# An antibody Fv against a helix-turn-helix regulator

The target is a helix-turn-helix transcriptional regulator from Burkholderiaceae, possibly a single domain of it. The site considered here spans helices and an adjoining arginine-rich stretch of strands and loops.

Target sequence: MPEIANTAKSGTPDVDPIFLAHEVCQMLKIGKTTLYKLGKSKELQSFRVTARIRAWRLSAIQAYLASKEAQ

Starting antibody sequence: VH: QVQLKESGPGLVAPSQSLSITCTVSGFSLTDYQVHWVRQPPGKGLEWLGVIDEFDDESYNSALMSRVSISKDNSKSQVFLKMKSLQTDDTAMYYCARLVIDDSRLIHYYDYWGQGTSVTVSS VL: QAVVTQESALTTSPGETVTLTCRSSTGAVTTFALANWVQEKPDHLFTGLIGGAINRVPGVPARFSGSLIGDKAALTITGAQTEDEAIYFCALETSSDIVFGGGTKLTVL

Structure prediction before any mutation:
């Protein structure tokens, strides 16, 4: 049975990936304490993936950066 | 020396509220999660909830209408409050520290308090 | 809510290897369940052993190891000692809750 070519499919997935605290710290060049302060001030929103693990969506990180660039 | 110590009322009448304090030493509440767990007599453990290093709480979904957790970072204290107690809320109540290392995706309990006994009885 | 199932009791002998298991009613136990193992000794003395399914808490003897085997989390004690006689609880994370198993009473004779 021949394989049907997927000519209509995009090569790029449309996802809003998540990052863990150490990854966000690396991306933003900040310490963990600063990251948590940004969460507490609601400047950089996060959410709980599990009862014990917190994550940040790429879109939240990008919105935070955009807000700082707009001064 | 890391320590956690629960202090509670011992005896509570039905329909009343419970307040337990977990006093911690040897670490900062801004760096670790503290979980509350109870053990009814002759039974296993039941997770009640957590307050995390962001001061956010999460609760056992079956109990969330009756349970609240808060903390005072400067006093090194974590508070458990439960309302509308019934006899099946009789248990040992524990606070436990969870160590977080997001870089290795590890999360483990290490230190537990000795527990405090709460009896709900007329 | 998920049910976490453990053997109710196991018996071993000093020097033997014993494996305790922990399974979830909702399916295979994955790394995202962040399986924890906790030991209870007499007078309600609780200590953590393993978290994230595989990571030993510092100071826990190397004879304790955690793994995922098939669809379950497992705690293996390699070369059991008489002081390992205890109740062992497994905890698994669901979407919003942590659920403890009923505990395994390990007897070392």
């Amino acid at each position: 049975m021949p394989e049907i070519a997927n000519t209509a499919k995009s090569g790029t997935p449309d996802v809003d990936p998540i990052f863990l605290a150490h990854e966000v710290c690396q991306m933003l060049k900040i310490g963990k304490t600063t990251l948590y302060k940004l969460g507490k001030s609601k400047e950089l929103q996060s959410f709980r993936v599990t009862a014990r693990i917190r994550a940040w969506r790429l879109s939240a990180i990008q919105a935070y950066l955009a807000s700082k660039e707009a001064q | 020396q890391v320590q956690l110590k629960e202090s509670g009322p011992g005896l509570v009448a039905p329909s009343q509220s419970l307040s337990i304090t977990c006093t911690v030493s040897g670490f900062s509440l801004t760096d670790y999660q503290v979980h509350w767990v109870r053990q009814p007599p002759g039974k296993g453990l039941e997770w009640l909830g957590v307050i995390d290093e962001f001061d956010d709480e999460s609760y056992n979904s079956a109990l969330m209408s009756r349970v609240s957790i808060s903390k005072d970072n400067s006093k090194s204290q974590v508070f458990l409050k439960m309302k509308s107690l019934q006899t099946d809320d009789t248990a040992m109540y524990y606070c436990a520290r969870l160590v977080i290392d997001d870089s290795r995706l590890i999360h483990y309990y290490d230190y537990w308090g000795q527990g405090t006994s709460v009896t709900v009885s007329s | 809510q998920a049910v976490v199932t453990q053997e109710s009791a196991l018996t071993t002998s000093p020097g033997e290897t014993v494996t305790l298991t922990c399974r979830s009613s909702t399916g295979a136990v994955t790394t995202f369940a962040l399986a924890n193992w906790v030991q209870e000794k007499p007078d309600h003395l609780f200590t953590g052993l393993i978290g994230g399914a595989i990571n030993r808490v510092p100071g826990v003897p190397a004879r304790f190891s955690g793994s995922l085997i098939g669809d379950k989390a497992a705690l293996t004690i390699t070369g059991a000692q008489t002081e390992d006689e205890a109740i062992y609880f497994c905890a698994l994370e669901t979407s919003s809750d942590i659920v403890f198993g009923g505990g395994t009473k390990l007897t070392v004779l």

Residues are numbered sequentially along each chain, not by an antibody scheme. All structures were computed, and every verdict on binding is a prediction from a modelled interface, not a measurement. Each trial altered the parent sequence, meaning the best design up to that point.

## The heavy-chain loops and CDR-L3

Trial 1 made heavy-chain His107Ile + light-chain Glu93Arg in the starting design, which had no reliable placement on the target and so no contacts to read. Predicted binding was weaker. The placement stayed uncertain, leaving no structural explanation.

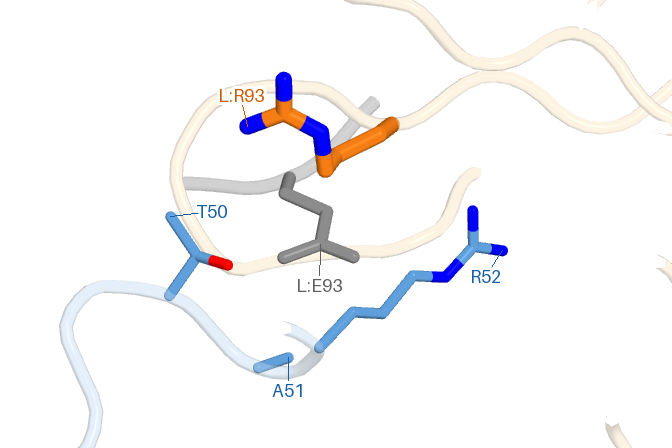
Light-chain Glu93Arg near target Thr50, Ala51 and Arg52, with the old side chain gray, the new one orange and target residues blue. Dashes in these pictures mark polar contacts in a single prediction; some don't hold up in repeat predictions, and the text doesn't count them.

Trial 2 tried heavy-chain Gln33Lys + Asp56Ser, again with the original contacts unknown. The variant was less likely to bind, by the model. It could not be placed reliably either.

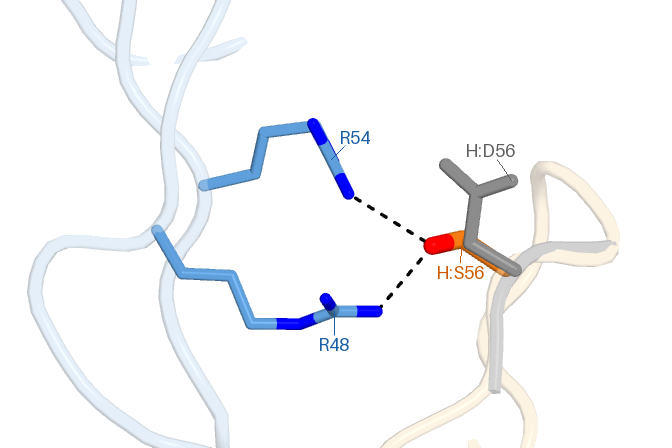
Heavy-chain Asp56Ser near target Arg48 and Arg54, with the old binder overlaid on the new pose.

Trial 3 introduced heavy-chain Asp56Glu + His107Phe into the same starting design. It was predicted to bind better and became the parent sequence. An interface now emerged: Glu56 formed salt bridges with target Arg48 and Arg54, while Phe107 lay against target Arg52. Glutamate's longer reach may have helped, but neither change was tested alone.

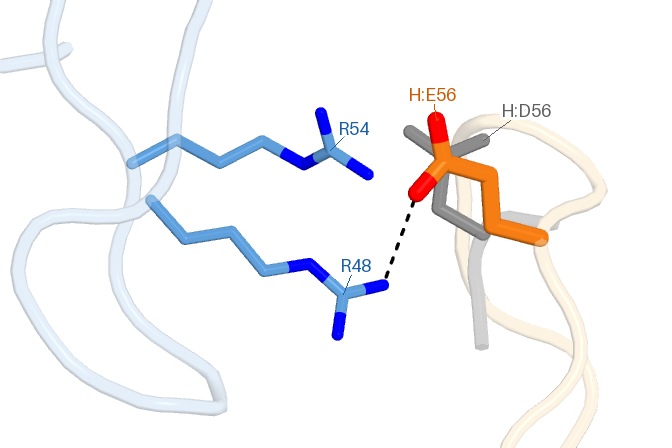
Heavy-chain Asp56Glu with target Arg48 and Arg54.

## CDR-H2 and CDR-H1

Trial 4 made heavy-chain Glu57Pro, replacing a residue with no consistent target contact. The change was predicted to impair binding. The proline's backbone hydrogen-bonded to target Arg48, but heavy-chain Asp31 lost its hydrogen bond to target Thr33, and heavy-chain Leu105 left target Ile53. The rearrangement may have cost more than it gained.

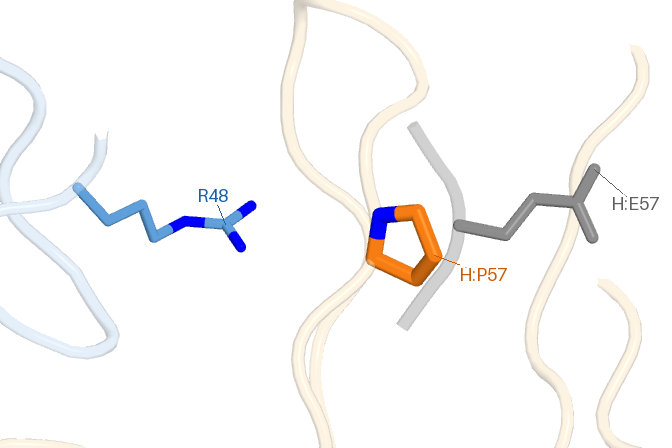
Heavy-chain Glu57Pro beside target Arg48.

Trial 5 combined heavy-chain Glu53Gln + Glu57Pro; Glu53 had rested against target Tyr36. Predicted binding was stronger, and both changes were kept. Gln53 retained that packing and added a hydrogen bond to the tyrosine. Because the proline alone had been unfavorable, the gain pointed to glutamine, whose neutral amide can donate as well as accept hydrogen bonds.

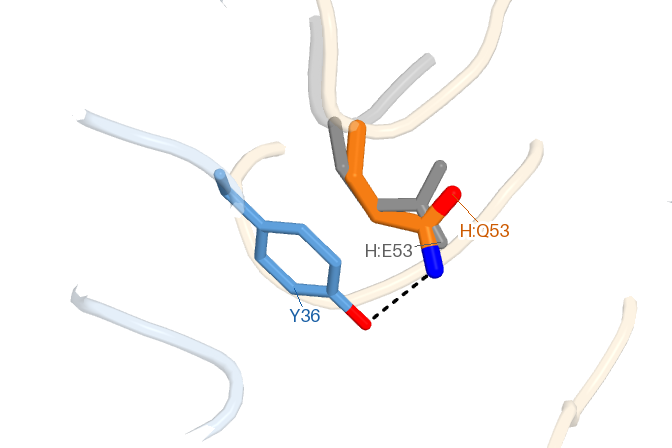
Heavy-chain Glu53Gln beside target Tyr36.

Trial 6 made heavy-chain Thr30Ala, where threonine had grazed target Tyr36 and Lys40. The variant was superior by the score and was carried forward. Alanine only brushed the tyrosine, so the contacts did not explain the gain.

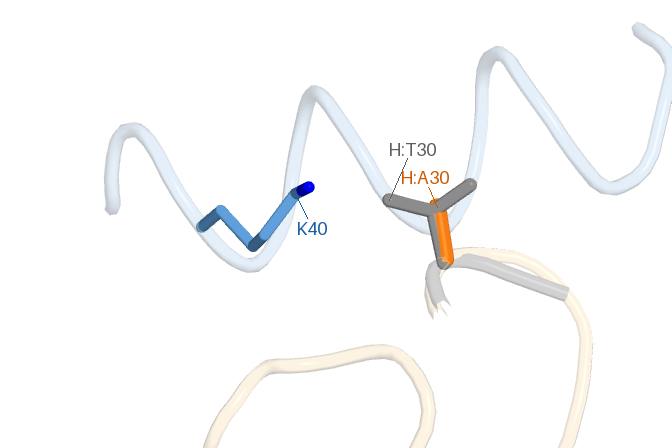
Heavy-chain Thr30Ala near target Lys40.

Trial 7 paired heavy-chain Ser28Pro + Asp31Ser. Ser28 had no lasting contact, and Asp31 had skimmed target Thr33 and Tyr36. Predicted binding was essentially unchanged, so the parent sequence stayed. Pro28 made no steady contact and Ser31 just reached the tyrosine, suggesting that both positions were peripheral.

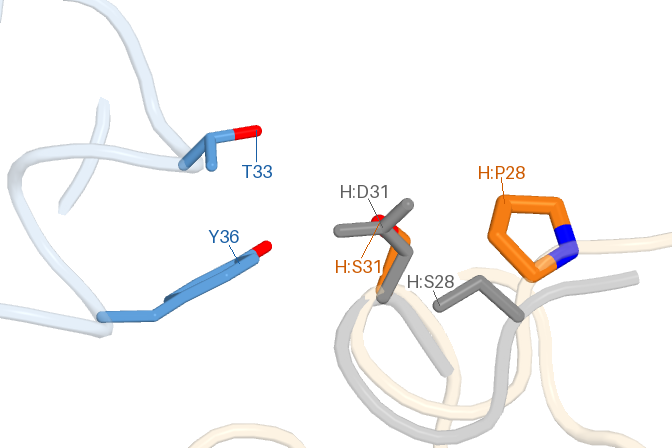
Heavy-chain Ser28Pro + Asp31Ser with target Thr33 and Tyr36.

## Around target Arg48 and Arg52

Trial 8, heavy-chain Tyr109Phe, removed the hydroxyl from a residue in light contact with target Arg52. The design was predicted to bind worse. Phenylalanine made no steady contact, so the hydroxyl may have helped hold the ring near the arginine.

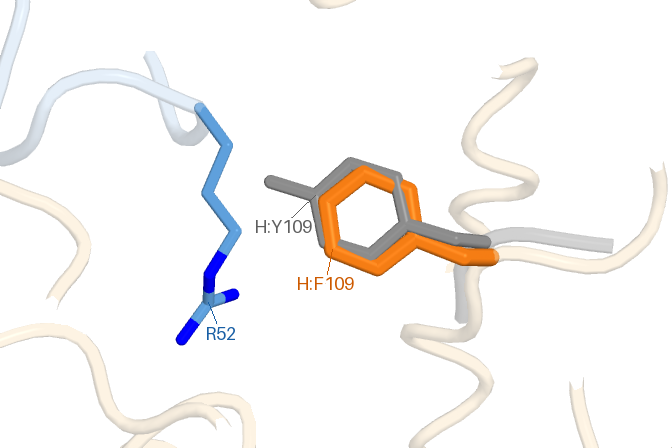
Heavy-chain Tyr109Phe near target Arg52.

Trial 9 made heavy-chain Ser58Ala + Leu98Asp, at residues that had packed against target Arg48 and Arg52, respectively. The pair was predicted to improve binding and entered the parent sequence. Ala58 kept its packing, while Asp98 formed a salt bridge to target Arg52 and light-chain Glu93 lost its own. Heavy-chain Phe54 also gained contact with target Leu35. The new charge pairing was a plausible contributor, but the two changes were not separated.

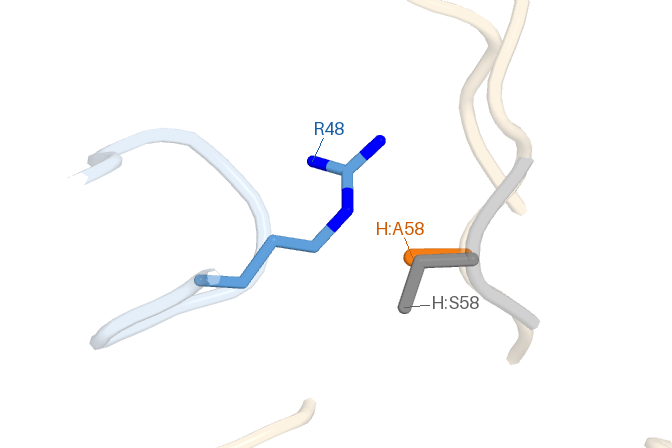
Heavy-chain Ser58Ala beside target Arg48.

Trial 10 tried heavy-chain Ile100Trp + light-chain Glu93Leu. Both original residues had touched target Arg52, and Glu93 had hydrogen-bonded to its backbone and to target Thr50. Predicted binding was far weaker. Trp100 packed against target Arg52 and Ile53, and Leu93 along target Thr50 through Ile53, but the glutamate's hydrogen bonds were gone. Extra nonpolar contact probably could not replace them, although tryptophan's bulk may also have hurt.

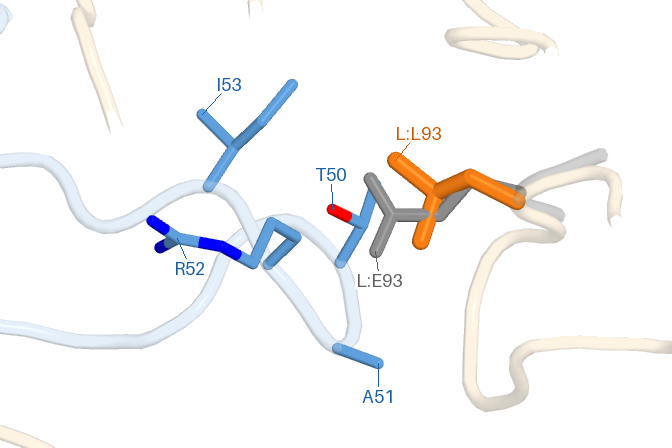
Light-chain Glu93Leu with target Thr50, Ala51, Arg52 and Ile53.

Trial 11 combined heavy-chain Val50Leu + Asp52Ser. Val50 had grazed target Arg48 and Ala51, while Asp52 had formed salt bridges with target Arg48 and Arg54. The variant was far less likely to bind, by the model. Leu50 packed against target Ala51, but Ser52 held no contact, the antibody shifted, and heavy-chain Gln53 came away from target Tyr36. The aspartate had probably served as an anchor.

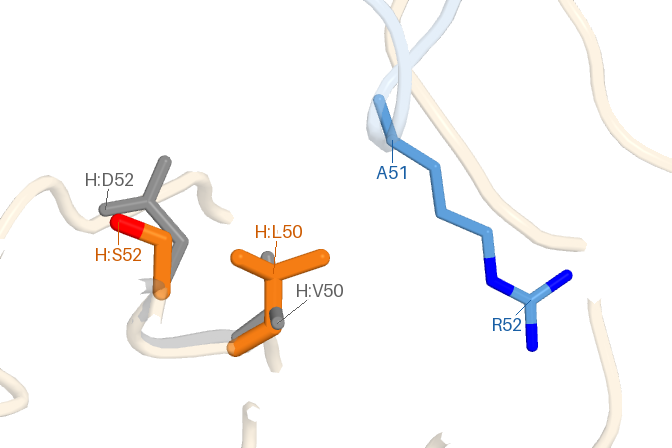
Heavy-chain Val50Leu + Asp52Ser near target Ala51 and Arg52, with the old binder overlaid on the new pose.

Trial 12 made heavy-chain Tyr108Leu, where the ring had only brushed target Arg52. The result was inferior by the score. Leucine had no stable contact; with so little lost directly, the tyrosine may have been supporting the loop's shape.

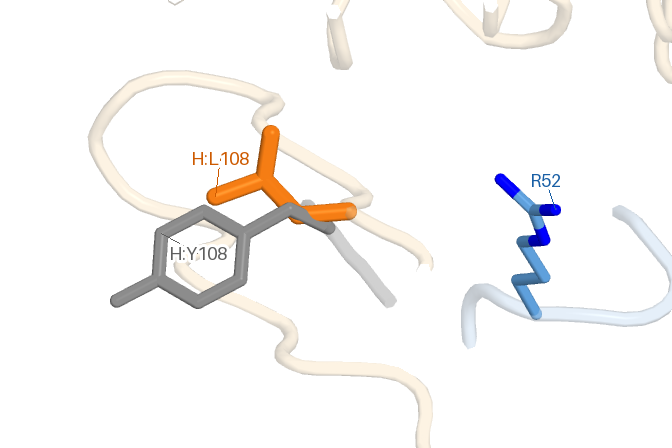
Heavy-chain Tyr108Leu near target Arg52.

Trial 13 paired heavy-chain Val50Leu + Asp98Gln, replacing the valine near target Arg48 and Ala51 and the aspartate bridged to target Arg52. Predicted binding was about the same, and the parent sequence was retained. Leu50 again met target Ala51, while Gln98 hydrogen-bonded to and packed against target Arg52. A neutral polar partner thus seemed workable, unless the changes offset each other. Leucine's tolerance here also implicated Asp52Ser in trial 11.

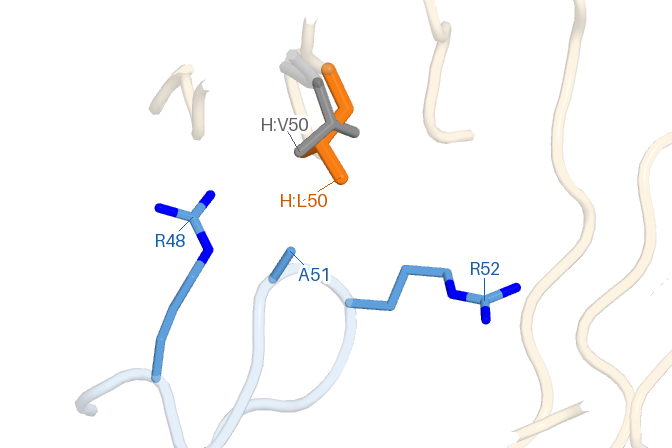
Heavy-chain Val50Leu with target Arg48, Ala51 and Arg52.

## The target's helices and neighboring arginines

Trial 14, heavy-chain Phe54Tyr, altered a ring nestled among target Leu35, Tyr36, Gly39, Arg54 and Trp56. It was predicted to impair binding. Tyrosine lost the leucine contact, and heavy-chain Asp102 stopped packing against target His22. A hydroxyl, which is costly to bury without a partner, probably suited this largely nonpolar patch poorly.

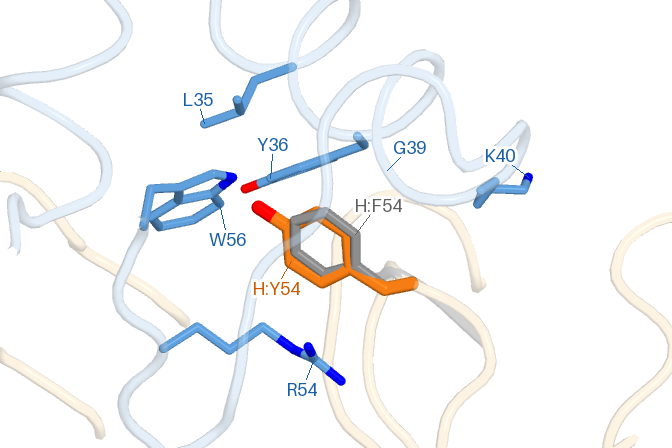
Heavy-chain Phe54Tyr among target Leu35, Tyr36, Gly39, Lys40, Arg54 and Trp56.

Trial 15 made heavy-chain Gln53Glu + Asp98Leu, restoring the starting residues where Gln53 had hydrogen-bonded to target Tyr36 and Asp98 had paired with target Arg52. Predicted binding was weaker. Both positions kept only packing contacts, and light-chain Glu93 regained its salt bridge to that arginine, apparently too little to replace the lost polar bonds.

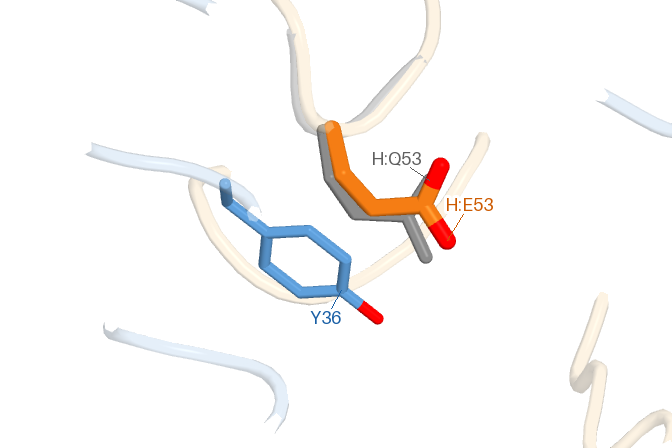
Heavy-chain Gln53Glu beside target Tyr36.

Trial 16 tried heavy-chain Ser103Thr + Tyr109Ile. In this parent sequence, Ser103 lay against target His22 and Tyr109 against target Arg52. The design was predicted to bind worse. Both contacts became marginal, and heavy-chain Ile100 also lost its packing on the arginine. Either beta-branched replacement may have fitted the loop poorly.

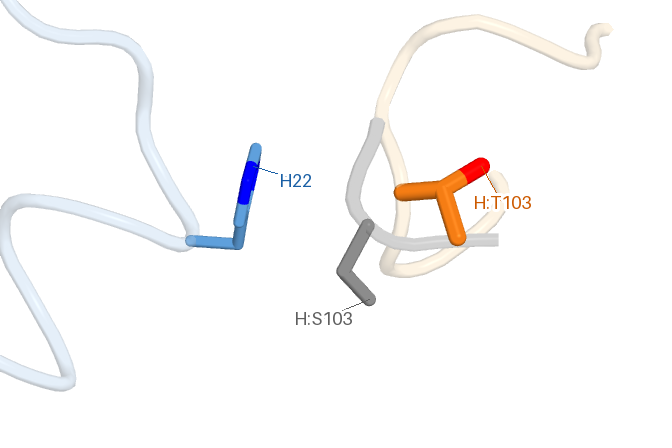
Heavy-chain Ser103Thr beside target His22.

Trial 17, heavy-chain Ala58Gly, took the methyl group from a residue packed against target Arg48. The variant was inferior by the score. Glycine scarcely reached the arginine, so reduced packing or a looser backbone was the likely cost.

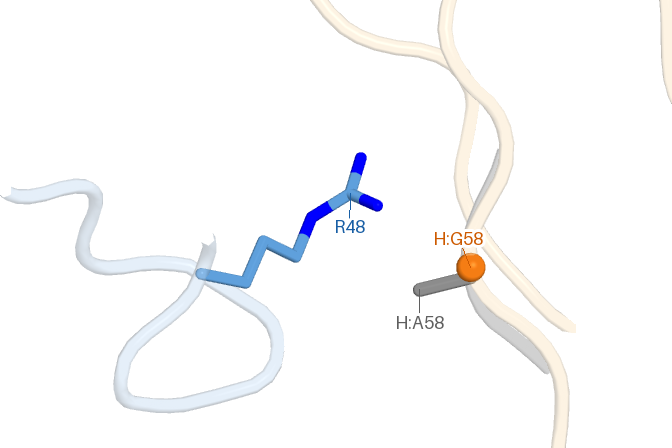
Heavy-chain Ala58Gly beside target Arg48.

Trial 18 combined heavy-chain Asp55Gln + Tyr109Trp, at residues resting against target Lys40 and Arg52, respectively. Predicted binding was far weaker. Gln55 only grazed the lysine, Trp109 still met the arginine, and heavy-chain Phe54 lost target Leu35. Removing a negative charge near lysine, enlarging the ring, or both could have been responsible.

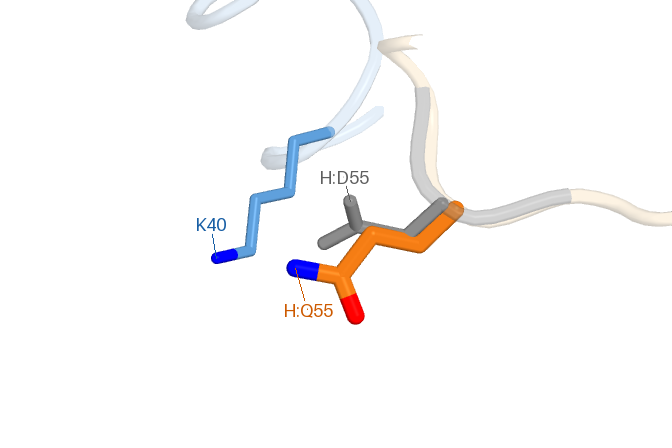
Heavy-chain Asp55Gln beside target Lys40.

## The whole interface

The best design came from trial 9 and was predicted to bind far better than the start, with a confidently modelled interface. It carried heavy-chain Thr30Ala + Glu53Gln + Asp56Glu + Glu57Pro + Ser58Ala + Leu98Asp + His107Phe and an unchanged light chain.

Final sequence: VH: QVQLKESGPGLVAPSQSLSITCTVSGFSLADYQVHWVRQPPGKGLEWLGVIDQFDEPAYNSALMSRVSISKDNSKSQVFLKMKSLQTDDTAMYYCARDVIDDSRLIFYYDYWGQGTSVTVSS VL: QAVVTQESALTTSPGETVTLTCRSSTGAVTTFALANWVQEKPDHLFTGLIGGAINRVPGVPARFSGSLIGDKAALTITGAQTEDEAIYFCALETSSDIVFGGGTKLTVL

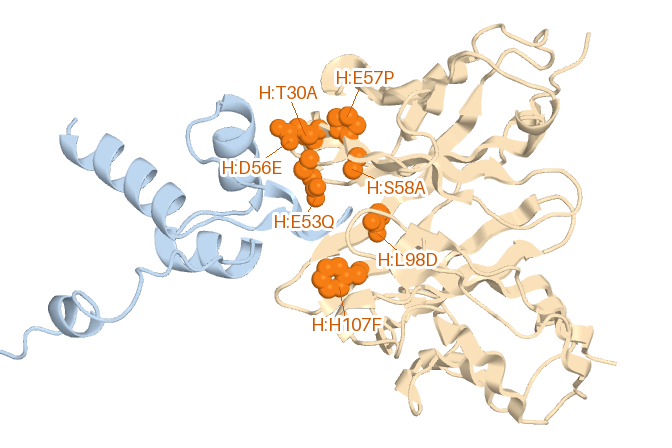
The whole final complex, with the target pale blue, the binder pale orange and side chains that differ from the start as orange spheres.

The predictions favored acidic and polar partners for this target's basic surface. Heavy-chain Asp52 paired with target Arg48 and Arg54, and heavy-chain Glu56 with target Lys42 and Arg54. Heavy-chain Asp98 met target Arg52, though glutamine might also serve, while light-chain Glu93 hydrogen-bonded to that arginine's backbone and to target Thr50.

Around these, the favored heavy-chain residues were an amide at 53 for target Tyr36, phenylalanine at 54 for the nonpolar patch, alanine at 58 against target Arg48, alanine at 30, and tyrosines at 108 and 109. Heavy-chain Asp55 lay against target Lys40, and heavy-chain Asp102 and Ser103 against target His22.

The predictions argued against a hydroxyl on heavy-chain Phe54, glycine at heavy-chain 58, or replacing either tyrosine. The largest predicted losses each involved removing an interface acid (heavy-chain Asp52, heavy-chain Asp55 or light-chain Glu93), although always alongside a second change.